# Minibinder variants against copper resistance protein C

The binder covers a patch of strands and loops on copper resistance protein C from Gammaproteobacteria, along with a hydrophobic, partly helical stretch near the target's N-terminus. It is a 91-residue minibinder that meets this surface with two helices. Every structure and effect described here is computed, and none has been confirmed by experiment.

Target sequence: MSARKLLSAALLVLVSPLAMAHAHLTHPVPAADASVAAPAQVSLGFSEAIEVGFSKVTLTAAGGEPVALQPLASAVDDRKTLVVKPAAPLAAGRYTVHWQVVSVDTHKSAGEYRFTVSP

Starting binder: LSLAKEIVVLVFLIQMAFIAKRLKDVQEMLEINYNEKIERVRKKKGVSEKEKERMKREVKREKDRIASRLLRRLEKDAKHTIHVSLTLFFQ

Co-folded model of the target and the binder:
């Protein structure tokens, strides 16, 4: 194989792990930066199926105070969507959702976003 | 070593480093999630200590099953990477 073909093959092999992209948050509800009435739950739709049992989602109020949550679960019949329910109704204010997930193809990804609960 | 062969070795090392990072990240998340589940069992009210021990054993079994699945997938990826790299190096 010529040096050019070898370099092309090496480049393709190098970028292939990056093309097996980590799970991305695609459908948060409430949406990022939305202002909504107090939701009963927060759902996170991902680009790939998620190993919920080895993933983590937390919620913090504007002062950085952690919000008590029920255990993380997958949505019914949708392994791409995680659901977390506050232990008590959310007061008005800004919230930050922190997520760390492991996809079924063994990739970890993490991120955060915010939403606001209107008075 | 020729320049082309040096590039093959470099790419191989980078890919093996990515696989090692995936393993480390997954092990960390498995341990975090395992510890949280064990703590939830420990704090359960209205559950006998005997039943709590059964629940903890099941949490550990699930962790071990997932860890084994992930290890096998990563081993498969490592073997594939080695095979491709050797093929490119010795042509």
């Amino acid at each position: 194989m010529s040096a050019r073909k070898l370099l092309s093959a090496a480049l393709l092999v190098l970028v292939s792990p990056l093309a097996m992209a980590h799970a991305h948050l695609t459908h948060p509800v409430p949406a990022a930066d939305a202002s909504v009435a107090a939701p009963a739950q927060v759902s996170l739709g991902f680009s790939e199926a998620i190993e919920v049992g080895f993933s983590k989602v937390t919620l913090t109020a504007a002062g950085g105070e952690p919000v008590a949550l029920q255990p993380l679960a997958s949505a019914v019949d949708d392994r791409k969507t995680l659901v977390v329910k506050p232990a008590a109704p959310l007061a008005a204010g800004r919230y930050t959702v922190h997520w760390q997930v492991v996809s079924v193809d063994t990739h970890k990804s993490a991120g955060e976003y915010r939403f606001t609960v209107s008075p | 070593l020729s320049l082309a062969k040096e590039i093959v070795v470099l790419v191989f090392l980078i890919q093996m480093a990515f696989i090692a990072k995936r393993l480390k990240d997954v092990q960390e998340m498995l341990e975090i999630n395992y510890n949280e589940k064990i703590e939830r069992v420990r704090k359960k009210k209205g559950v006998s200590e005997k039943e709590k021990e059964r629940m903890k054993r099941e949490v550990k079994r699930e962790k071990d099953r997932i860890a084994s699945r992930l290890l096998r997938r990563l081993e498969k990826d490592a073997k594939h990477t080695i095979h491709v790299s050797l093929t490119l190096f010795f042509q």

In the starting complex, the middle of each binder helix lies against the target segments from Glu51 to Lys56 and from Gln100 to Lys108. The two ends of the binder reach target Leu6, Ala9 and Val13. Each variant is made from the parent, meaning the best design up to that point, and is compared with it.

## 1. Ala4Glu, Lys37Tyr and Leu70Ile

Consider Ala4Glu, Lys37Tyr and Leu70Ile together. Relative to the parent, predicted affinity is neither raised nor lowered. Binder position 4 trades its contact with target Leu6 for hydrogen bonds to the backbone of Met1 and Ser2. Tyr37 loses the lysine's hydrogen bond to the backbone of target Gly53, while Ile70 keeps target Thr106 and adds Phe54. Gains and losses may cancel, and the starting design remains the parent.

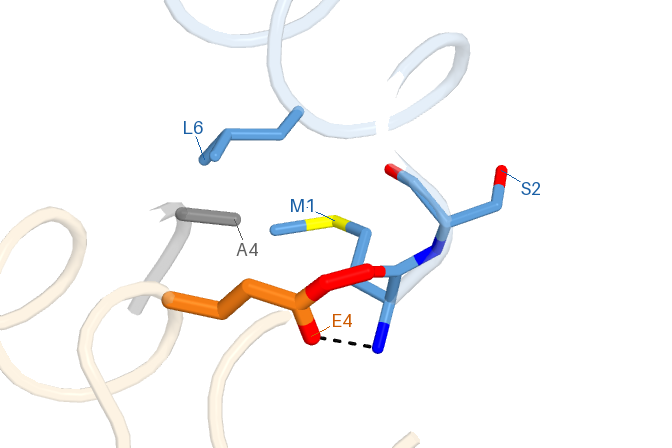
Ala4Glu beside target Met1, Ser2 and Leu6, with the old side chain gray, the new one orange and target residues blue. Each close-up shows one of several predicted models, with close polar atoms joined by dashes; a bond that most other predictions lack is treated as absent in the text.

## 2. Lys63His

With Lys63His, the modelled complex seems about as tightly bound. The lysine, on helix 2, rests against target Phe54, whereas the histidine has no stable partner on the target. Binder Ile7 meanwhile picks up target Leu6. The lysine's contact appears dispensable in this parent, and the change is not kept.

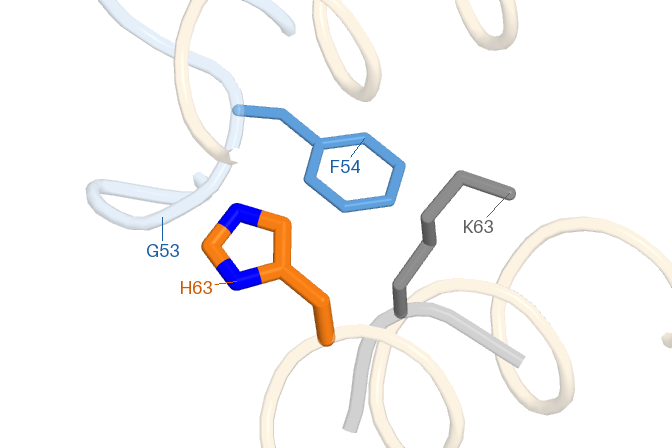
Lys63His with target Gly53 and Phe54.

## 3. Val84Pro

It seems that Val84Pro, placed in the parent, is unfavorable to predicted binding. The valine only grazes target Val13, and the proline makes no lasting contact. So small a loss hardly explains the result, especially as helix 1 gains contacts. More likely, proline disturbs helix 2 because it cannot donate a backbone hydrogen bond. Val84 stays.

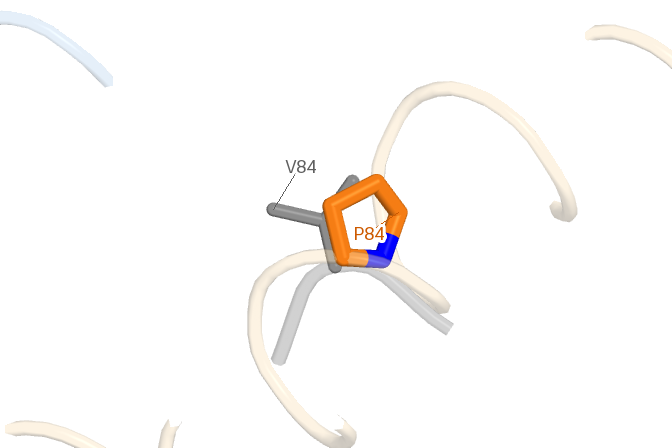
Val84Pro, with the old binder laid onto the new pose and no target residue near enough to draw.

## 4. Asn33Tyr

When Asn33Tyr is introduced, predicted binding is greatly weakened. Asn33, on helix 1, sits against target Gly53 and Phe54 and hydrogen-bonds to the backbone of Gly53 and Ser55. The variant cannot be placed reliably on the target, so its contacts are unknown. A site this close to the target backbone probably has no room for an aromatic ring. The parent stands.

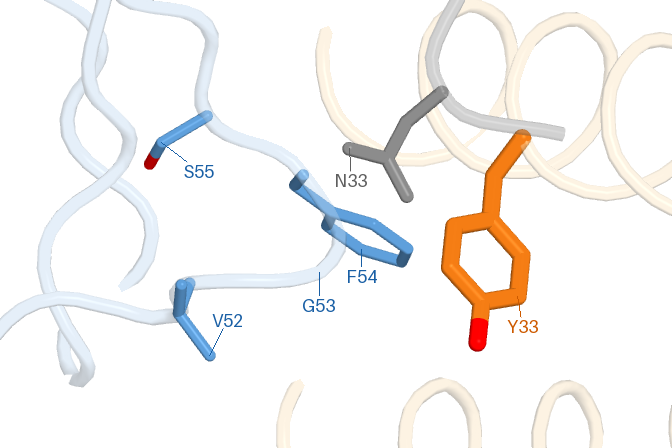
Asn33Tyr alongside target Val52, Gly53, Phe54 and Ser55.

## 5. Ile7Val

On trying Ile7Val, binding holds steady, per the model. Ile7, early in helix 1, just brushes target Ala10, while the smaller valine settles against Leu6 and Ala9. Both side chains are branched and nonpolar, and either seems to suit this hydrophobic stretch. The parent keeps isoleucine.

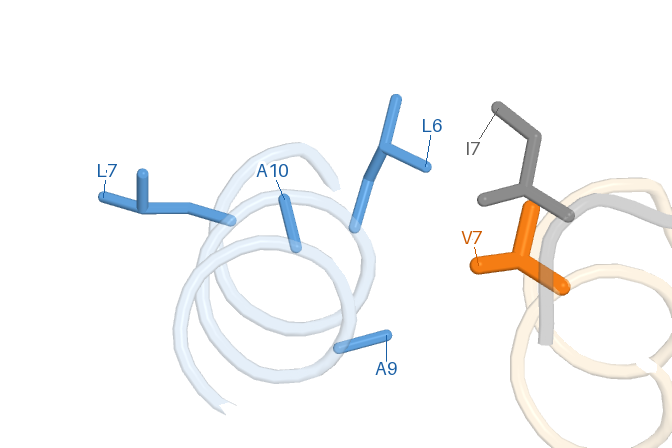
Ile7Val near target Leu6, Leu7, Ala9 and Ala10.

## 6. Phe18Asp

If the binder undergoes Phe18Asp, its complex is predicted to form far more readily. The phenylalanine on helix 1 makes only glancing contact with target Pro17, and the aspartate lies against target Leu18. It forms no salt bridge or hydrogen bond with the target, so the contacts do not explain a gain this large. Removing a bulky, poorly used ring may help the helix settle. This variant becomes the parent.

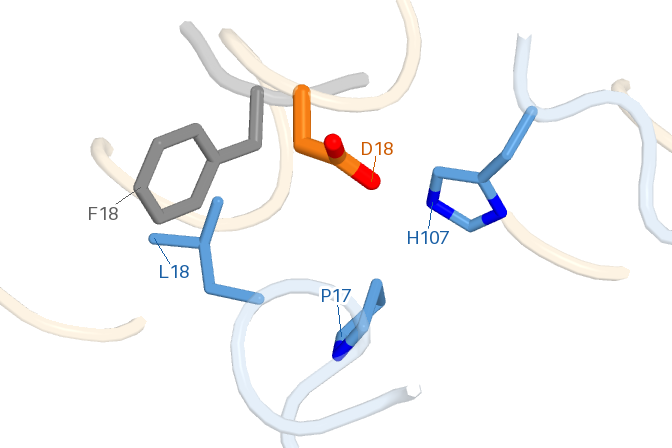
Phe18Asp with target Pro17, Leu18 and His107.

## 7. Ala4Tyr, Leu30Asp and Leu70Arg

Consider Ala4Tyr, Leu30Asp and Leu70Arg. Relative to the parent, predicted affinity is sharply lowered. In the parent, Ala4 touches target Met1, both leucines meet target Phe54, and Leu70 also reaches Glu51 and Thr106. The variant has no trustworthy bound arrangement. Replacing two nonpolar neighbors of the target ring with charges is a plausible cause, but the three changes cannot be separated. None is kept.

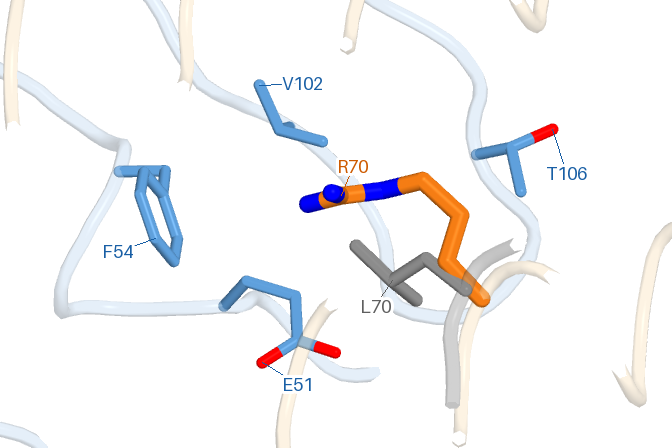
Leu70Arg among target Glu51, Phe54, Val102 and Thr106.

## 8. Lys63His with Asp18 present

With Lys63His, now in the parent carrying Asp18, the modelled complex seems more loosely bound. Here the lysine has no persistent target contact, and the histidine only skims target Gly53 and Phe54, which does not account for the decline. The same change is neutral in variant 2, so its effect appears to depend on the rest of the binder. The parent is unchanged.

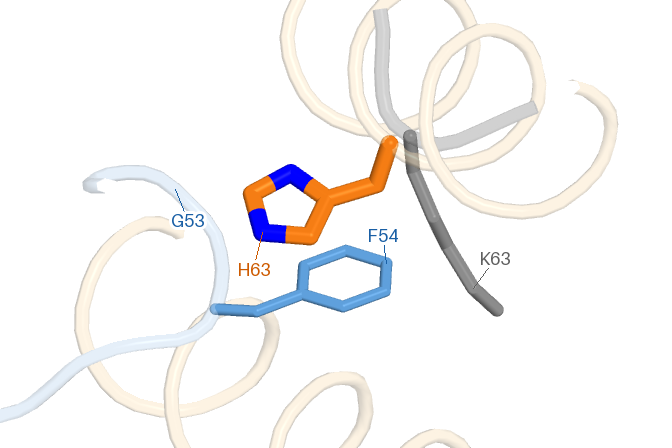
Lys63His beside target Gly53 and Phe54.

## 9. Asn33Val, Lys63His and Arg73Val

It seems that Asn33Val, Lys63His and Arg73Val, placed together in the parent, are favorable to predicted binding. Val33 gives up the asparagine's hydrogen bonds but fits against target Phe54 and Ser55. His63 lightly touches Phe54, and Val73 keeps the arginine's contacts with target Asp105 and Thr106. Target Glu51 now meets binder Ile66 instead of Leu70.

No single change can take the credit. The hydrogen bonds at position 33 do appear dispensable here, which supports size as the trouble with tyrosine. All three changes pass into the new parent.

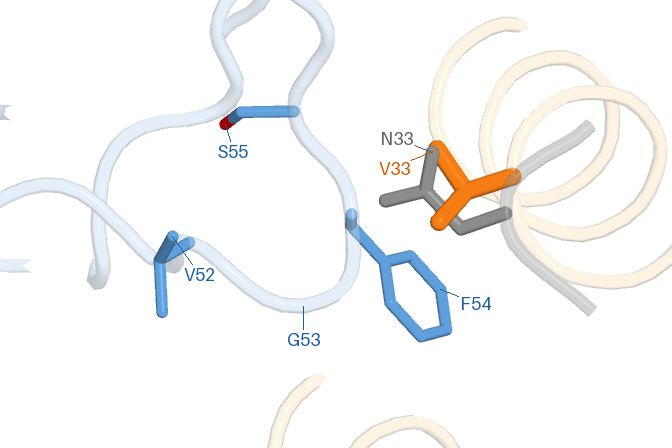
Asn33Val alongside target Val52, Gly53, Phe54 and Ser55.

## 10. Val8Ala, Arg22Tyr and Ile66Gln

When Val8Ala, Arg22Tyr and Ile66Gln are introduced, predicted binding is severely weakened. In the parent, Val8 has no regular target partner, but Arg22 hydrogen-bonds to target Thr106 and the Asp105 backbone and leans on His107. Ile66 covers target Glu51 and Phe54. No dependable complex emerges for the variant, perhaps because a polar anchor and a nonpolar contact are disturbed at once. The changes are dropped.

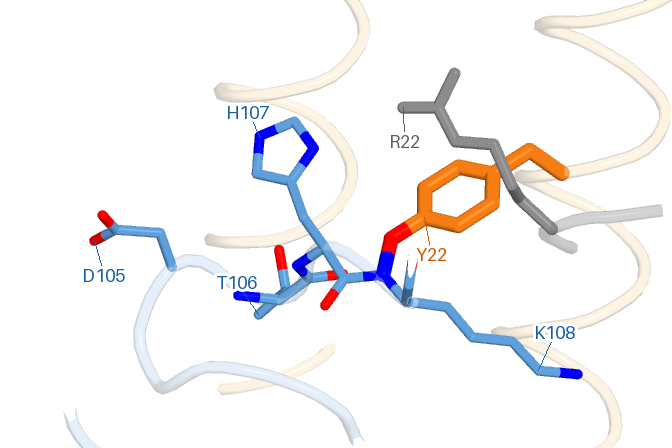
Arg22Tyr with target Asp105, Thr106, His107 and Lys108.

## 11. Arg22Gln

On trying Arg22Gln alone, binding drops, per the model. Glutamine hydrogen-bonds to target Thr106 and His107 but lacks the arginine's bond to the Asp105 backbone. Binder Val26 also loses target Thr106, while Gln15 gains target Leu18. Arginine's reach, and possibly its positive charge near Asp105, seems to offer something a shorter, neutral donor cannot. Arg22 stays.

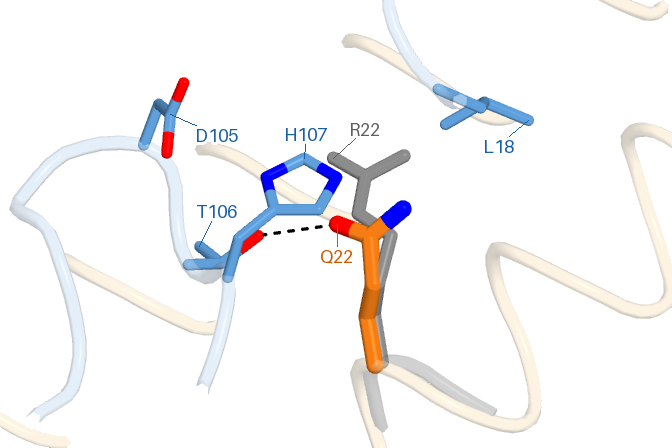
Arg22Gln with target Leu18, Asp105, Thr106 and His107.

## 12. Leu30Gly

If the binder undergoes Leu30Gly, its complex is expected to form more readily. The leucine on helix 1 presses on target Phe54, which glycine scarcely reaches. Helix 2, however, gains contacts: Ile66 with target Gly53, Ala67 with Phe54 and Leu70 with Val104. Although glycine usually costs helix stability, removing this side chain may let the target sit closer to helix 2. This variant becomes the parent.

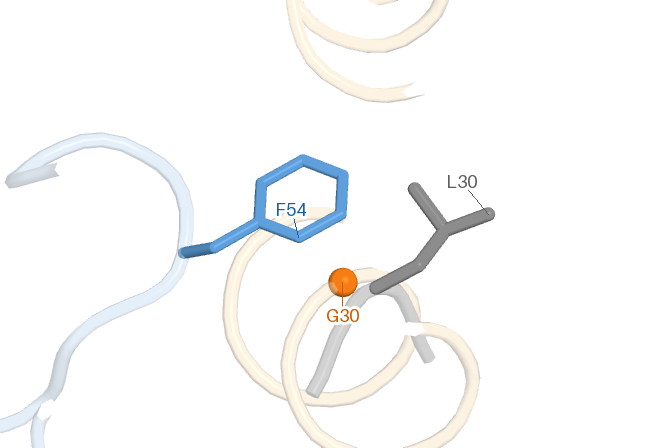
Leu30Gly next to target Phe54.

## 13. Leu70Val

Consider Leu70Val. Relative to the parent, computed affinity is about the same. Leucine spans target Phe54, Val104 and Thr106, while the shorter valine reaches only Thr106. Binder Ile66 also loses target Glu51, and Ala67 loses Phe54. The contacts do not explain why this thinner interface is tolerated. The parent retains leucine.

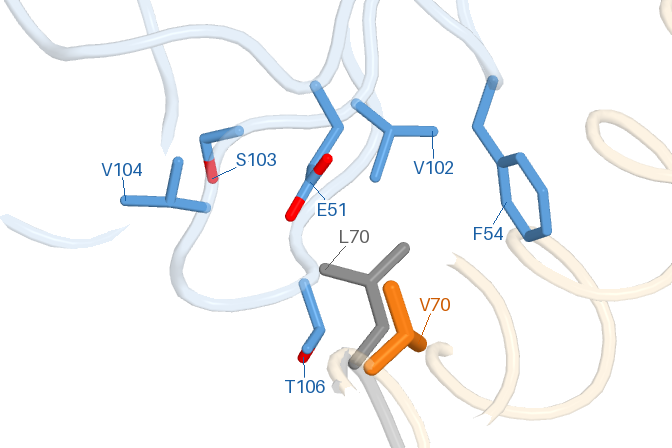
Leu70Val among target Glu51, Phe54, Val102, Ser103, Val104 and Thr106.

## 14. Gln15Met, Glu36Asp and Leu74Asp

With Gln15Met, Glu36Asp and Leu74Asp, the modelled complex seems just as tightly bound. Position 15 goes from faint contact with target Val13 and Pro17 to resting on Leu14. Asp36 forms a salt bridge with target Lys56, which the glutamate hardly meets in this parent. Asp74 keeps the leucine's contact with target Thr106 and adds a hydrogen bond. The cost of stripping water from charged groups may offset these gains. Nothing is carried forward.

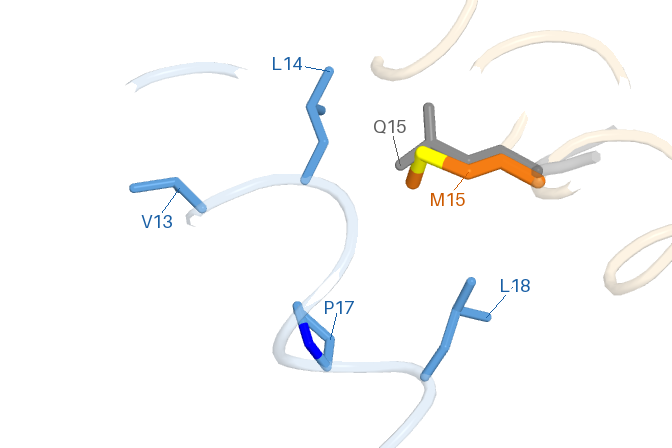
Gln15Met near target Val13, Leu14, Pro17 and Leu18.

## 15. Gln15Ile, Val26Pro and Leu70Lys

It seems that Gln15Ile, Val26Pro and Leu70Lys together are unfavorable to predicted binding. Ile15 exchanges the glutamine's marginal contacts for target Leu14 and Leu18. Pro26 meets target Val102 in place of Phe54 and Thr106. Lys70 keeps those two target residues, trades Val104 for Val102, and adds a salt bridge to Glu51 and a hydrogen bond to the Ser103 backbone. A proline inside helix 1 may outweigh these additions, though burying the lysine could also cost something. The parent stands.

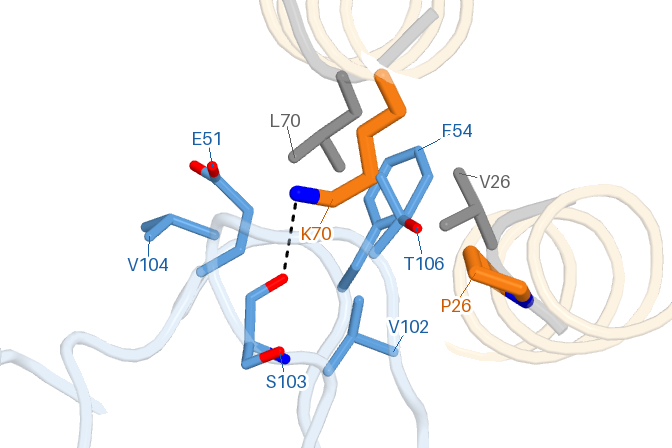
Leu70Lys and Val26Pro with target Glu51, Phe54, Val102, Ser103, Val104 and Thr106.

## 16. Ala4Ile

When Ala4Ile is introduced, predicted binding is left essentially unchanged. Alanine touches target Leu6, while the larger isoleucine holds no consistent contact. As in variant 1, this position at the tip of helix 1 appears to matter little. Ala4 stays.

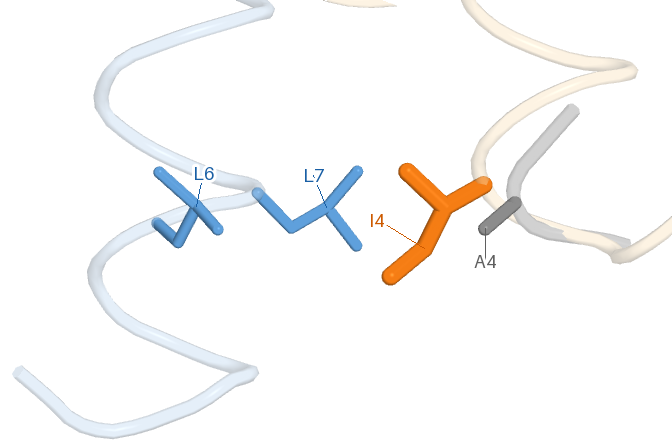
Ala4Ile near target Leu6 and Leu7.

## The best design and what the target wants

The best design is variant 12, which carries Phe18Asp, Leu30Gly, Asn33Val, Lys63His and Arg73Val. Its predicted binding is far better than that of the start, and its interface is modelled with confidence.

Final binder: LSLAKEIVVLVFLIQMADIAKRLKDVQEMGEIVYNEKIERVRKKKGVSEKEKERMKREVKREHDRIASRLLRVLEKDAKHTIHVSLTLFFQ

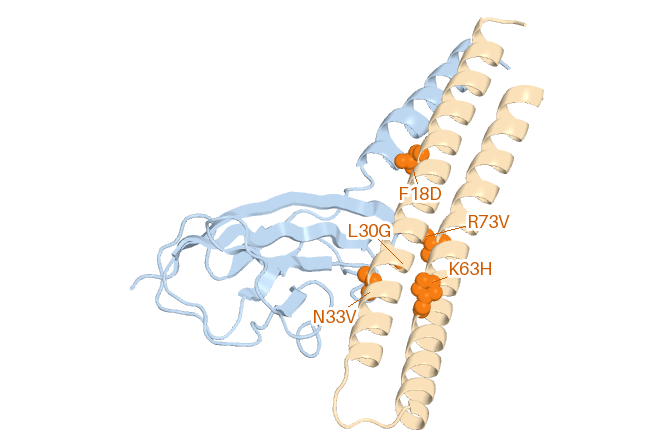
The whole final complex, with the target pale blue, the binder pale orange and side chains that differ from the start as orange spheres.

The predictions favor a mostly nonpolar cradle for target Phe54, formed by binder Val26, Met29, Val33, His63, Ile66, Ala67 and Leu70. Space seems to matter here, with glycine preferred to leucine at position 30 and a compact side chain at 33. Along target Asp105 to His107, they favor arginine at binder position 22 as a long hydrogen-bond donor, while Leu70, Val73 and Leu74 cover target Thr106. Valine also serves at 70. Binder Arg69 pairs with target Glu51 and Arg40 bonds to the target Leu69 backbone, though neither arginine is varied.

Aspartate is strongly favored over phenylalanine at binder position 18, for reasons the contacts leave open, while positions 4 and 7 look permissive. The predictions argue against proline within the helices, a bulky ring at 33 and the loss of Arg22. Less certainly, since the evidence comes from combined changes, they also argue against charged side chains at 30 and 70, beside target Phe54.